# Tuning a nanobody against a methylmalonyl-CoA mutase domain-containing protein

The target was a methylmalonyl-CoA mutase domain-containing protein from a marine sediment metagenome, or possibly one domain of it.

Target sequence: MEIRNKIKVVDARVHADRALDALTKVERLVKSGESEDTHILPSIKEAMDSIREGKEILEALLIREAGKDYGVK

Starting nanobody: QVQLQESGGGLVQAGGSLRLSCAASGTSLSTNPVGWYRQAPGKERELVASIISERRIEYADSVKGRFTISRDNAKNTVYLQMNSLKPEDTAVYYCAVLIYSPGSPLGVIAYWGQGTQVTVSS

A model of the two together, with the target as the first chain:
């Protein structure tokens, strides 16, 4: 993988991580309340799961390429 | 300071088994992608197995069904169980962890162990 594409993969992973953090905060606020907003919790969980799977795909690409970039012996 | 130490290599006859260990200090292996790699003389280092998460474990086609990667979070150690070994599995085996590092040139750093030799005689 070219270095510029590796940088894009790392950047995409950072954005996925930020999205997960934001959704985790929303999930906590909804769970702590006594409001009708609890009906959105399944949708929040579905979004978090989808973003997590995408993050793991990006991480798999990075670990596959690590041996090509740093291997010396 | 992140340090990885491989162990468990050695000489084994074809058809035999070995279990490699990758013990870490200075970082958690349970929350970061970890891979086992091998490098034979005159060849490039290749990924053999990776554990991204409990739900995403991947293997090179050449080792599927023979090698198993696993993790012991309490010991901060990742293992490679190698069964049905073949002479072509002879290599130095390395473990690596990828750590997010926003200050680095690529935003990520791979930390490597020193390697452990596996030699499979026919």
């Amino acid at each position: 993988m070219e270095i510029r594409n590796k940088i894009k993969v790392v950047d995409a992973r950072v954005h996925a991580d930020r999205a997960l953090d934001a959704l985790t905060k929303v999930e906590r606020l909804v769970k702590s309340g006594e409001s009708e907003d609890t009906h959105i919790l399944p949708s929040i969980k579905e979004a978090m799961d989808s973003i997590r799977e995408g993050k793991e795909i990006l991480e798999a690409l990075l670990i596959r390429e690590a041996g090509k970039d740093y291997g010396v012996k | 300071q992140v340090q990885l130490q491989e162990s468990g290599g050695g000489l084994v006859q074809a058809g035999g088994s070995l279990r490699l260990s990758c013990a870490a200090s200075g970082t958690s292996l349970s929350t970061n992608p970890v891979g086992w790699y091998r490098q034979a003389p005159g060849k490039e280092r290749e990924l053999v197995a990776s554990i991204i998460s409990e739900r995403r474990i991947e293997y090179a086609d050449s080792v599927k069904g023979r090698f198993t990667i696993s993790r012991d979070n309490a010991k901060n150690t990742v293992y490679l169980q190698m069964n049905s070994l073949k002479p072509e599995d002879t290599a130095v085996y390395y473990c690596a962890v990828l750590i997010y590092s926003p200050g680095s040139p690529l935003g990520v750093i791979a930390y490597w162990g020193q390697g452990t030799q596996v030699t499979v005689s026919s």

The site was mostly helical, spanning target residues I3 to V14 and R52 to K68, plus a loop around Y70. Numbering runs sequentially along each chain and follows no antibody scheme. All structures and effects were computed, and none was confirmed by experiment.

## CDR positions along the target's E56 to I63 stretch

With I52R in the binder, binding would probably have been severely compromised. In CDR2, the isoleucine lay against target E56, E59, A60 and I63, whereas the mutant could not be placed reliably. Despite the nearby glutamates, a long, charged side chain may have suited the nonpolar A60 and I63 poorly.

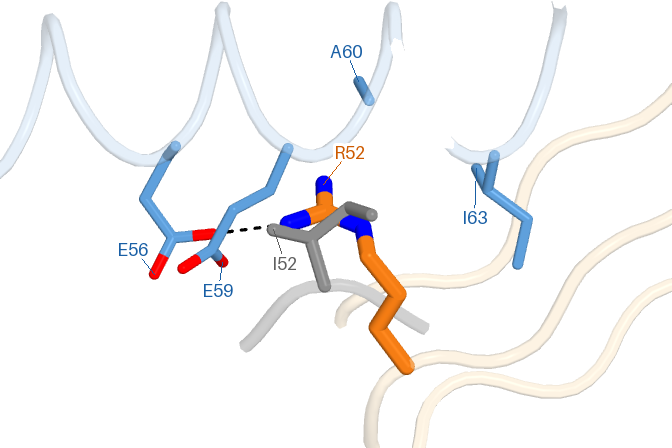
Binder I52R with target E56, E59, A60 and I63 (old side chain gray, new one orange, target residues blue). Only one of the repeated predictions is pictured each time, with dashes for its possible hydrogen bonds; only those that persist from model to model count as bonds in the text.

Introduced into the running best, still the starting nanobody, L98F produced a loss in predicted binding. This CDR3 leucine had rested on target L62 and I63. No dependable arrangement emerged with phenylalanine, whose rigid ring may have been too bulky.

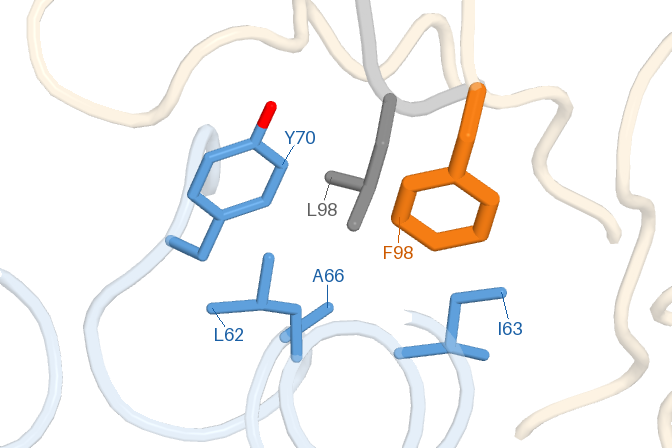
Binder L98F with target L62, I63, A66 and Y70.

When we introduced L98V, we saw looser predicted binding, again without a trustworthy structure. Valine is shorter and may have failed to reach target L62 and I63. Together with phenylalanine, it suggested that shape mattered here as well as hydrophobicity.

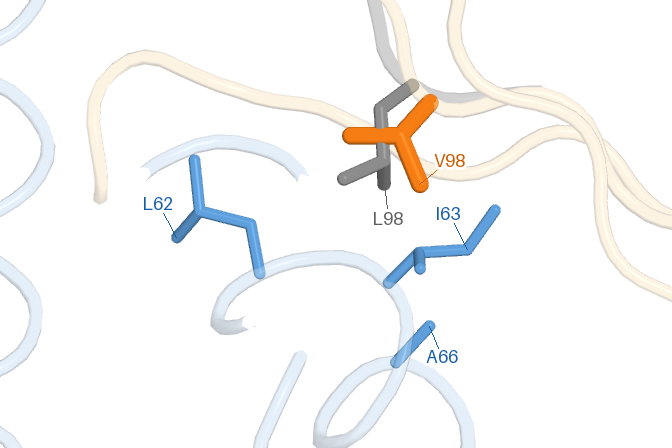
Binder L98V with target L62, I63 and A66.

Making R56D would probably have weakened binding greatly. The binder's arginine had leaned on target E56, so aspartate plausibly brought repulsion to an acidic surface. The mutant's position was too uncertain to confirm this.

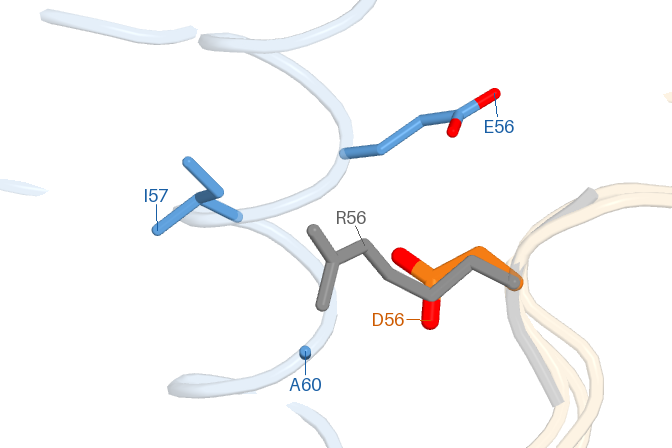
Binder R56D with target E56, I57 and A60.

In CDR1, G35M produced a large loss in modelled binding. Glycine had only grazed target I63, and methionine left no credible complex to inspect. The close approach may have left no room for a side chain.

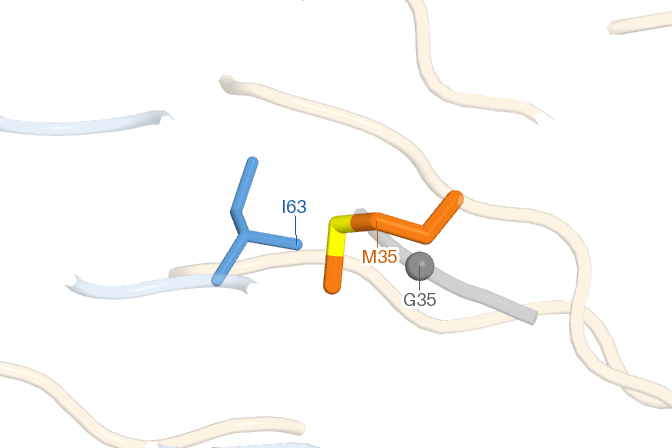
Binder G35M with target I63.

## CDR3 at the N-terminal helix, and other loop positions

On introducing L106T, we saw tighter predicted binding, and this mutant became the running best. Threonine kept leucine's contacts with target I3, K6 and I7, while binder Y100 moved from target V14 to R13 and L62. A smaller, more polar residue may have let CDR3 settle differently across the helices.

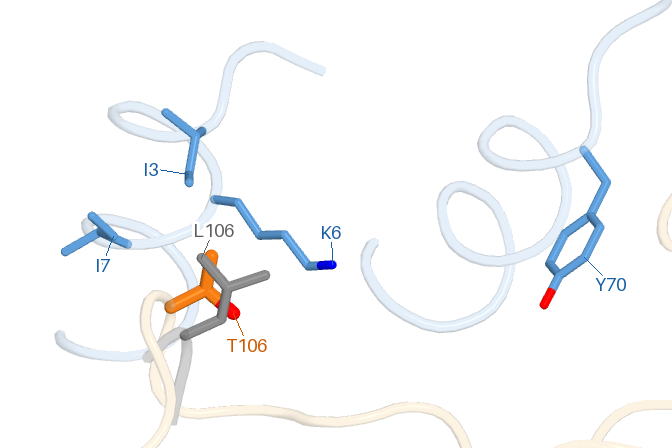
Binder L106T with target I3, K6, I7 and Y70.

With S28V added, binding would probably have been essentially untouched. Neither serine nor valine held a lasting target contact from this CDR1 position, so the extra nonpolar surface apparently had nothing to cover. Serine stayed.

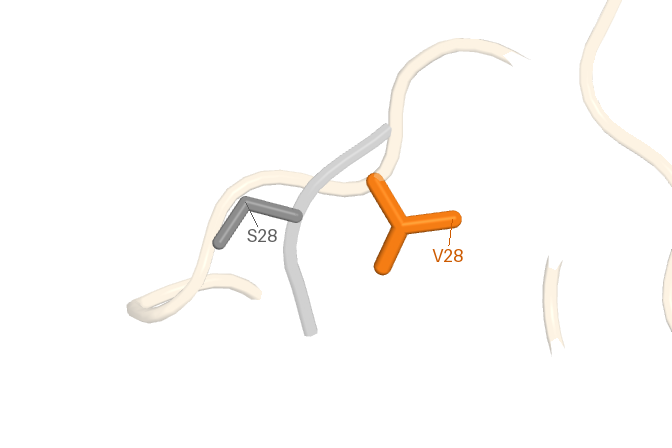
Binder S28V, with no target residue near enough to draw.

Introduced into the running best, S101D produced no net change in predicted binding and was set aside. Neither residue engaged the target consistently from this part of CDR3, which suggested that the new charge had no partner.

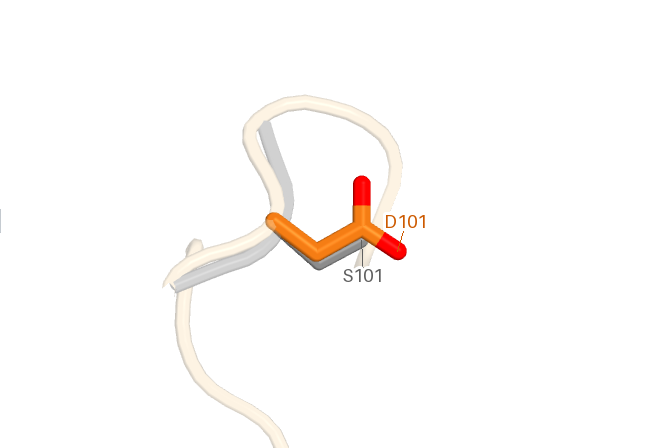
Binder S101D, with no target residue within drawing range.

## CDR2 near target R52 and E56

When we tried I52L, modelled binding held steady, and isoleucine was retained. Leucine likewise covered target E56, E59, A60 and I63. Binder S53 switched its hydrogen bonding from target E56 to E59, and binder E54 met target R52. Binder R55 escaped the like charge of that arginine, but binder E58 lost a salt bridge to target R64. These shifts may have balanced out.

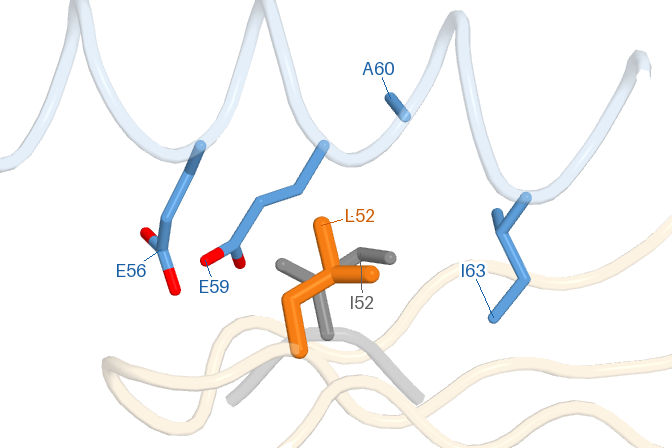
Binder I52L with target E56, E59, A60 and I63.

Making R55N would probably have left binding much the same. The binder's arginine sat near the positive target R52 while forming a salt bridge with target E56. Asparagine made no stable contact, so a repulsion and an attraction vanished together, perhaps cancelling. The substitution was not kept.

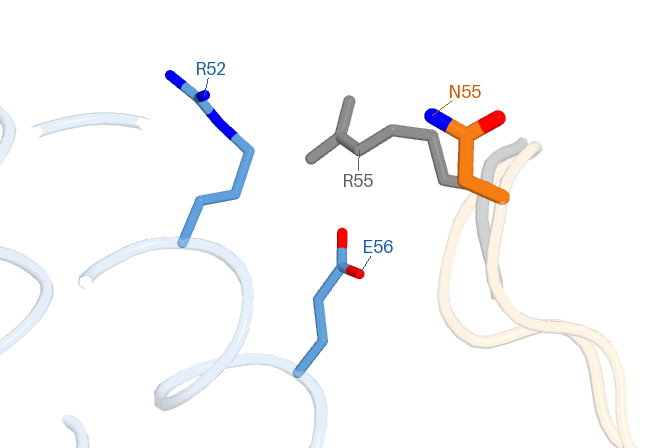
Binder R55N with target R52 and E56.

## Loop contacts around target V10, I63 and R64

In the running best, G107Y produced a loss in expected binding. Tyrosine pressed against target V10, which glycine had only brushed, but neighbouring binder T106 lost contact with target K6. The ring's bulk, or the loss of glycine's flexibility, may have disturbed CDR3.

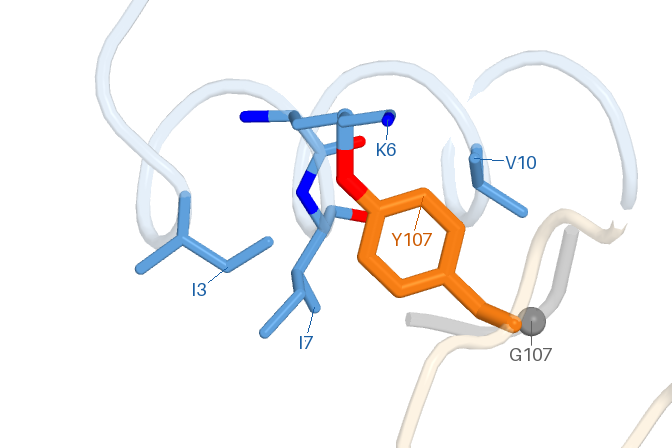
Binder G107Y with target I3, K6, I7 and V10.

With V34I, we saw steady predicted binding, and valine stayed. Both side chains made only glancing contact with target I63, so the added carbon apparently contributed little. A new contact between binder S53 and target E56 brought no evident benefit.

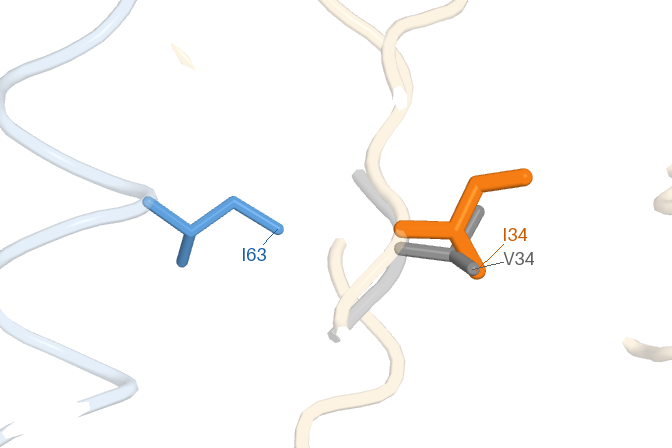
Binder V34I with target I63.

If P33R were made, binding would probably be badly compromised. The CDR1 proline had sat against target E59, and the mutant found no convincing placement. Arginine can pair with glutamate, but proline's compactness and backbone restraint may have mattered more.

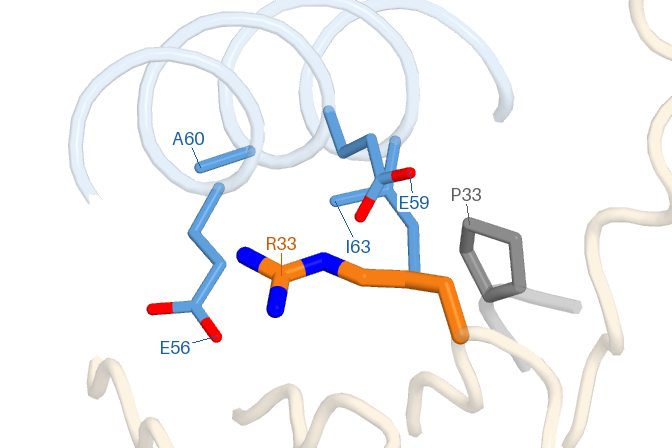
Binder P33R with target E56, E59, A60 and I63.

In CDR2, E58D produced no appreciable change in computed binding and was not carried forward. The shorter aspartate lost the salt bridge to target R64 and merely skimmed A60, suggesting that this charge pair added little.

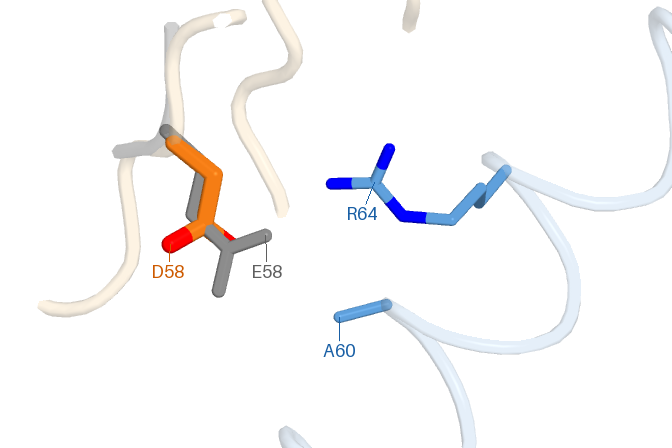
Binder E58D with target A60 and R64.

## CDR3 between target V10, R13 and L62

When we introduced Y100F, we saw tighter modelled binding, and it joined L106T in the running best. Phenylalanine preserved tyrosine's contacts with target R13 and L62 and also reached E59. Removing the hydroxyl may have let the ring sit closer without burying a polar group.

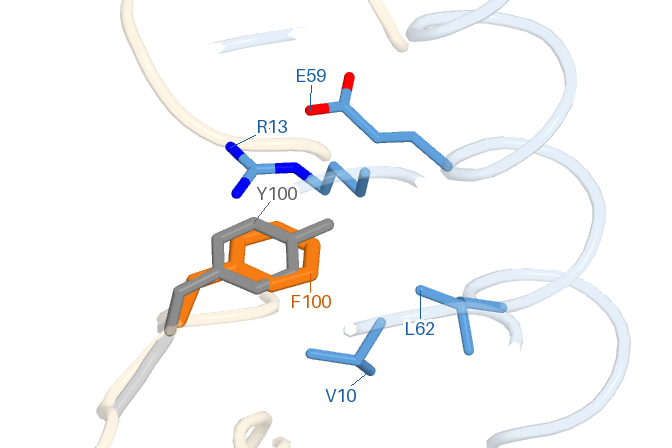
Binder Y100F with target V10, R13, E59 and L62.

With V108T, binding would probably have been compromised. Valine had fitted against target K6 and V10, whereas threonine made only faint contact with these and L62. Binder S50 also lost target I63. Because the two side chains are similar in shape, trading a methyl for a hydroxyl was the likely cause.

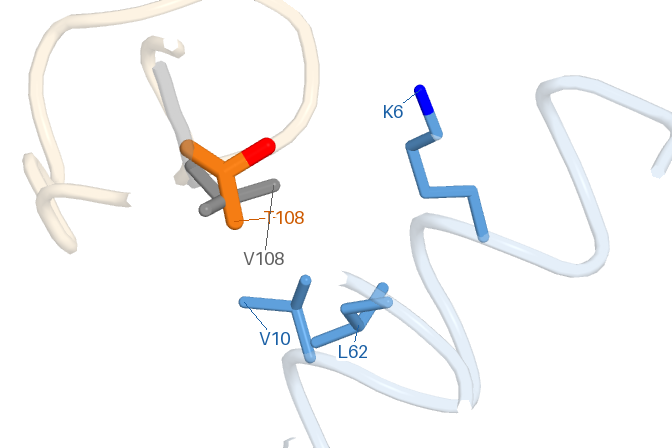
Binder V108T with target K6, V10 and L62.

Introduced into the running best, F100Q produced a large loss in predicted binding. The ring's packing against target R13, E59 and L62 gave way to marginal contacts with R13, V14 and D17. A flexible amide apparently could not replace the broad aromatic face shared by phenylalanine and tyrosine.

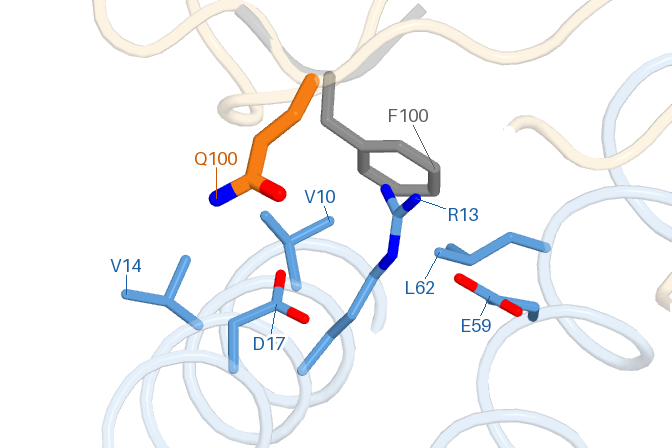
Binder F100Q with target V10, R13, V14, D17, E59 and L62.

## CDR1 and CDR2 over target I63

On introducing G35T, we saw much looser modelled binding. Threonine contacted target I63 more fully than glycine had, binder P33 also reached it, and binder Y37 and R45 met target V72. However, binder Q39 lost its hydrogen bond to the target Y70 backbone, and binder L47 and S50 left target R64 and I63, respectively. As with methionine, added bulk seemed to disrupt how the nanobody sat.

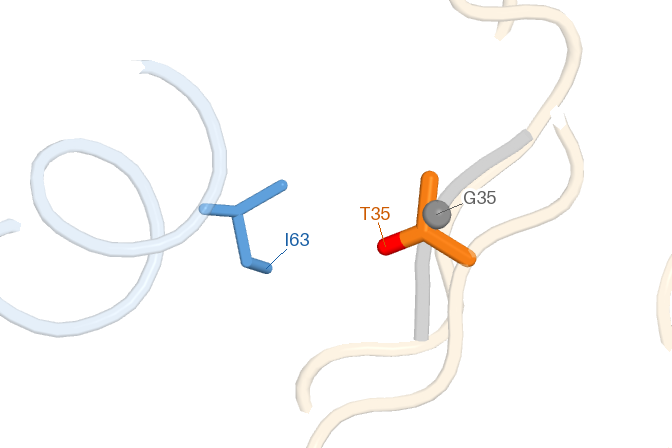
Binder G35T with target I63.

Making I52E would probably have weakened binding. Glutamate still met target E56, E59 and A60 but lost I63, and binder F100 lost target E59. Repulsion from the target's glutamates may have contributed. With arginine also disfavored and leucine tolerated, the position appeared to need a nonpolar side chain.

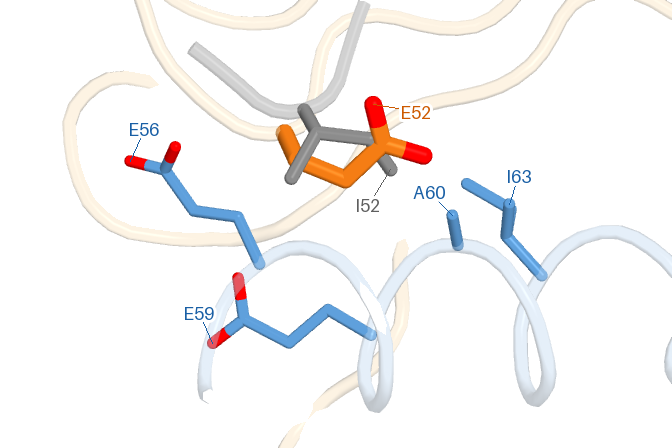
Binder I52E with target E56, E59, A60 and I63.

## The whole interface

The best design carried L106T and Y100F. Its predicted binding was far better than the starting nanobody's, with moderate confidence in the modelled interface.

Final sequence: QVQLQESGGGLVQAGGSLRLSCAASGTSLSTNPVGWYRQAPGKERELVASIISERRIEYADSVKGRFTISRDNAKNTVYLQMNSLKPEDTAVYYCAVLIFSPGSPTGVIAYWGQGTQVTVSS

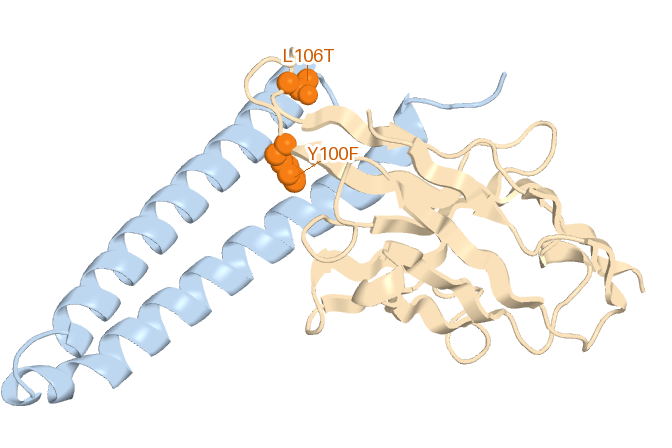
The final complex, with the target pale blue, the binder pale orange, and the L106T and Y100F side chains as orange spheres.

The predictions favored a binder that covered target V10, L62 and I63 with well-fitted nonpolar side chains: isoleucine or leucine at binder position 52, leucine at 98, phenylalanine at 100 and valine at 108. They preferred threonine to leucine at 106, and supported keeping binder P33, G35 and G107, with R56 beside target E56. Binder framework residues Y37, Q39 and W112 contacted the target from I63 to Y70, although they were never varied.

The changes to avoid, according to the predictions, were added bulk at binder positions 33, 35 and 107, a larger or smaller residue at 98, either charge at 52, an acid at 56, and polar replacements at 100 and 108.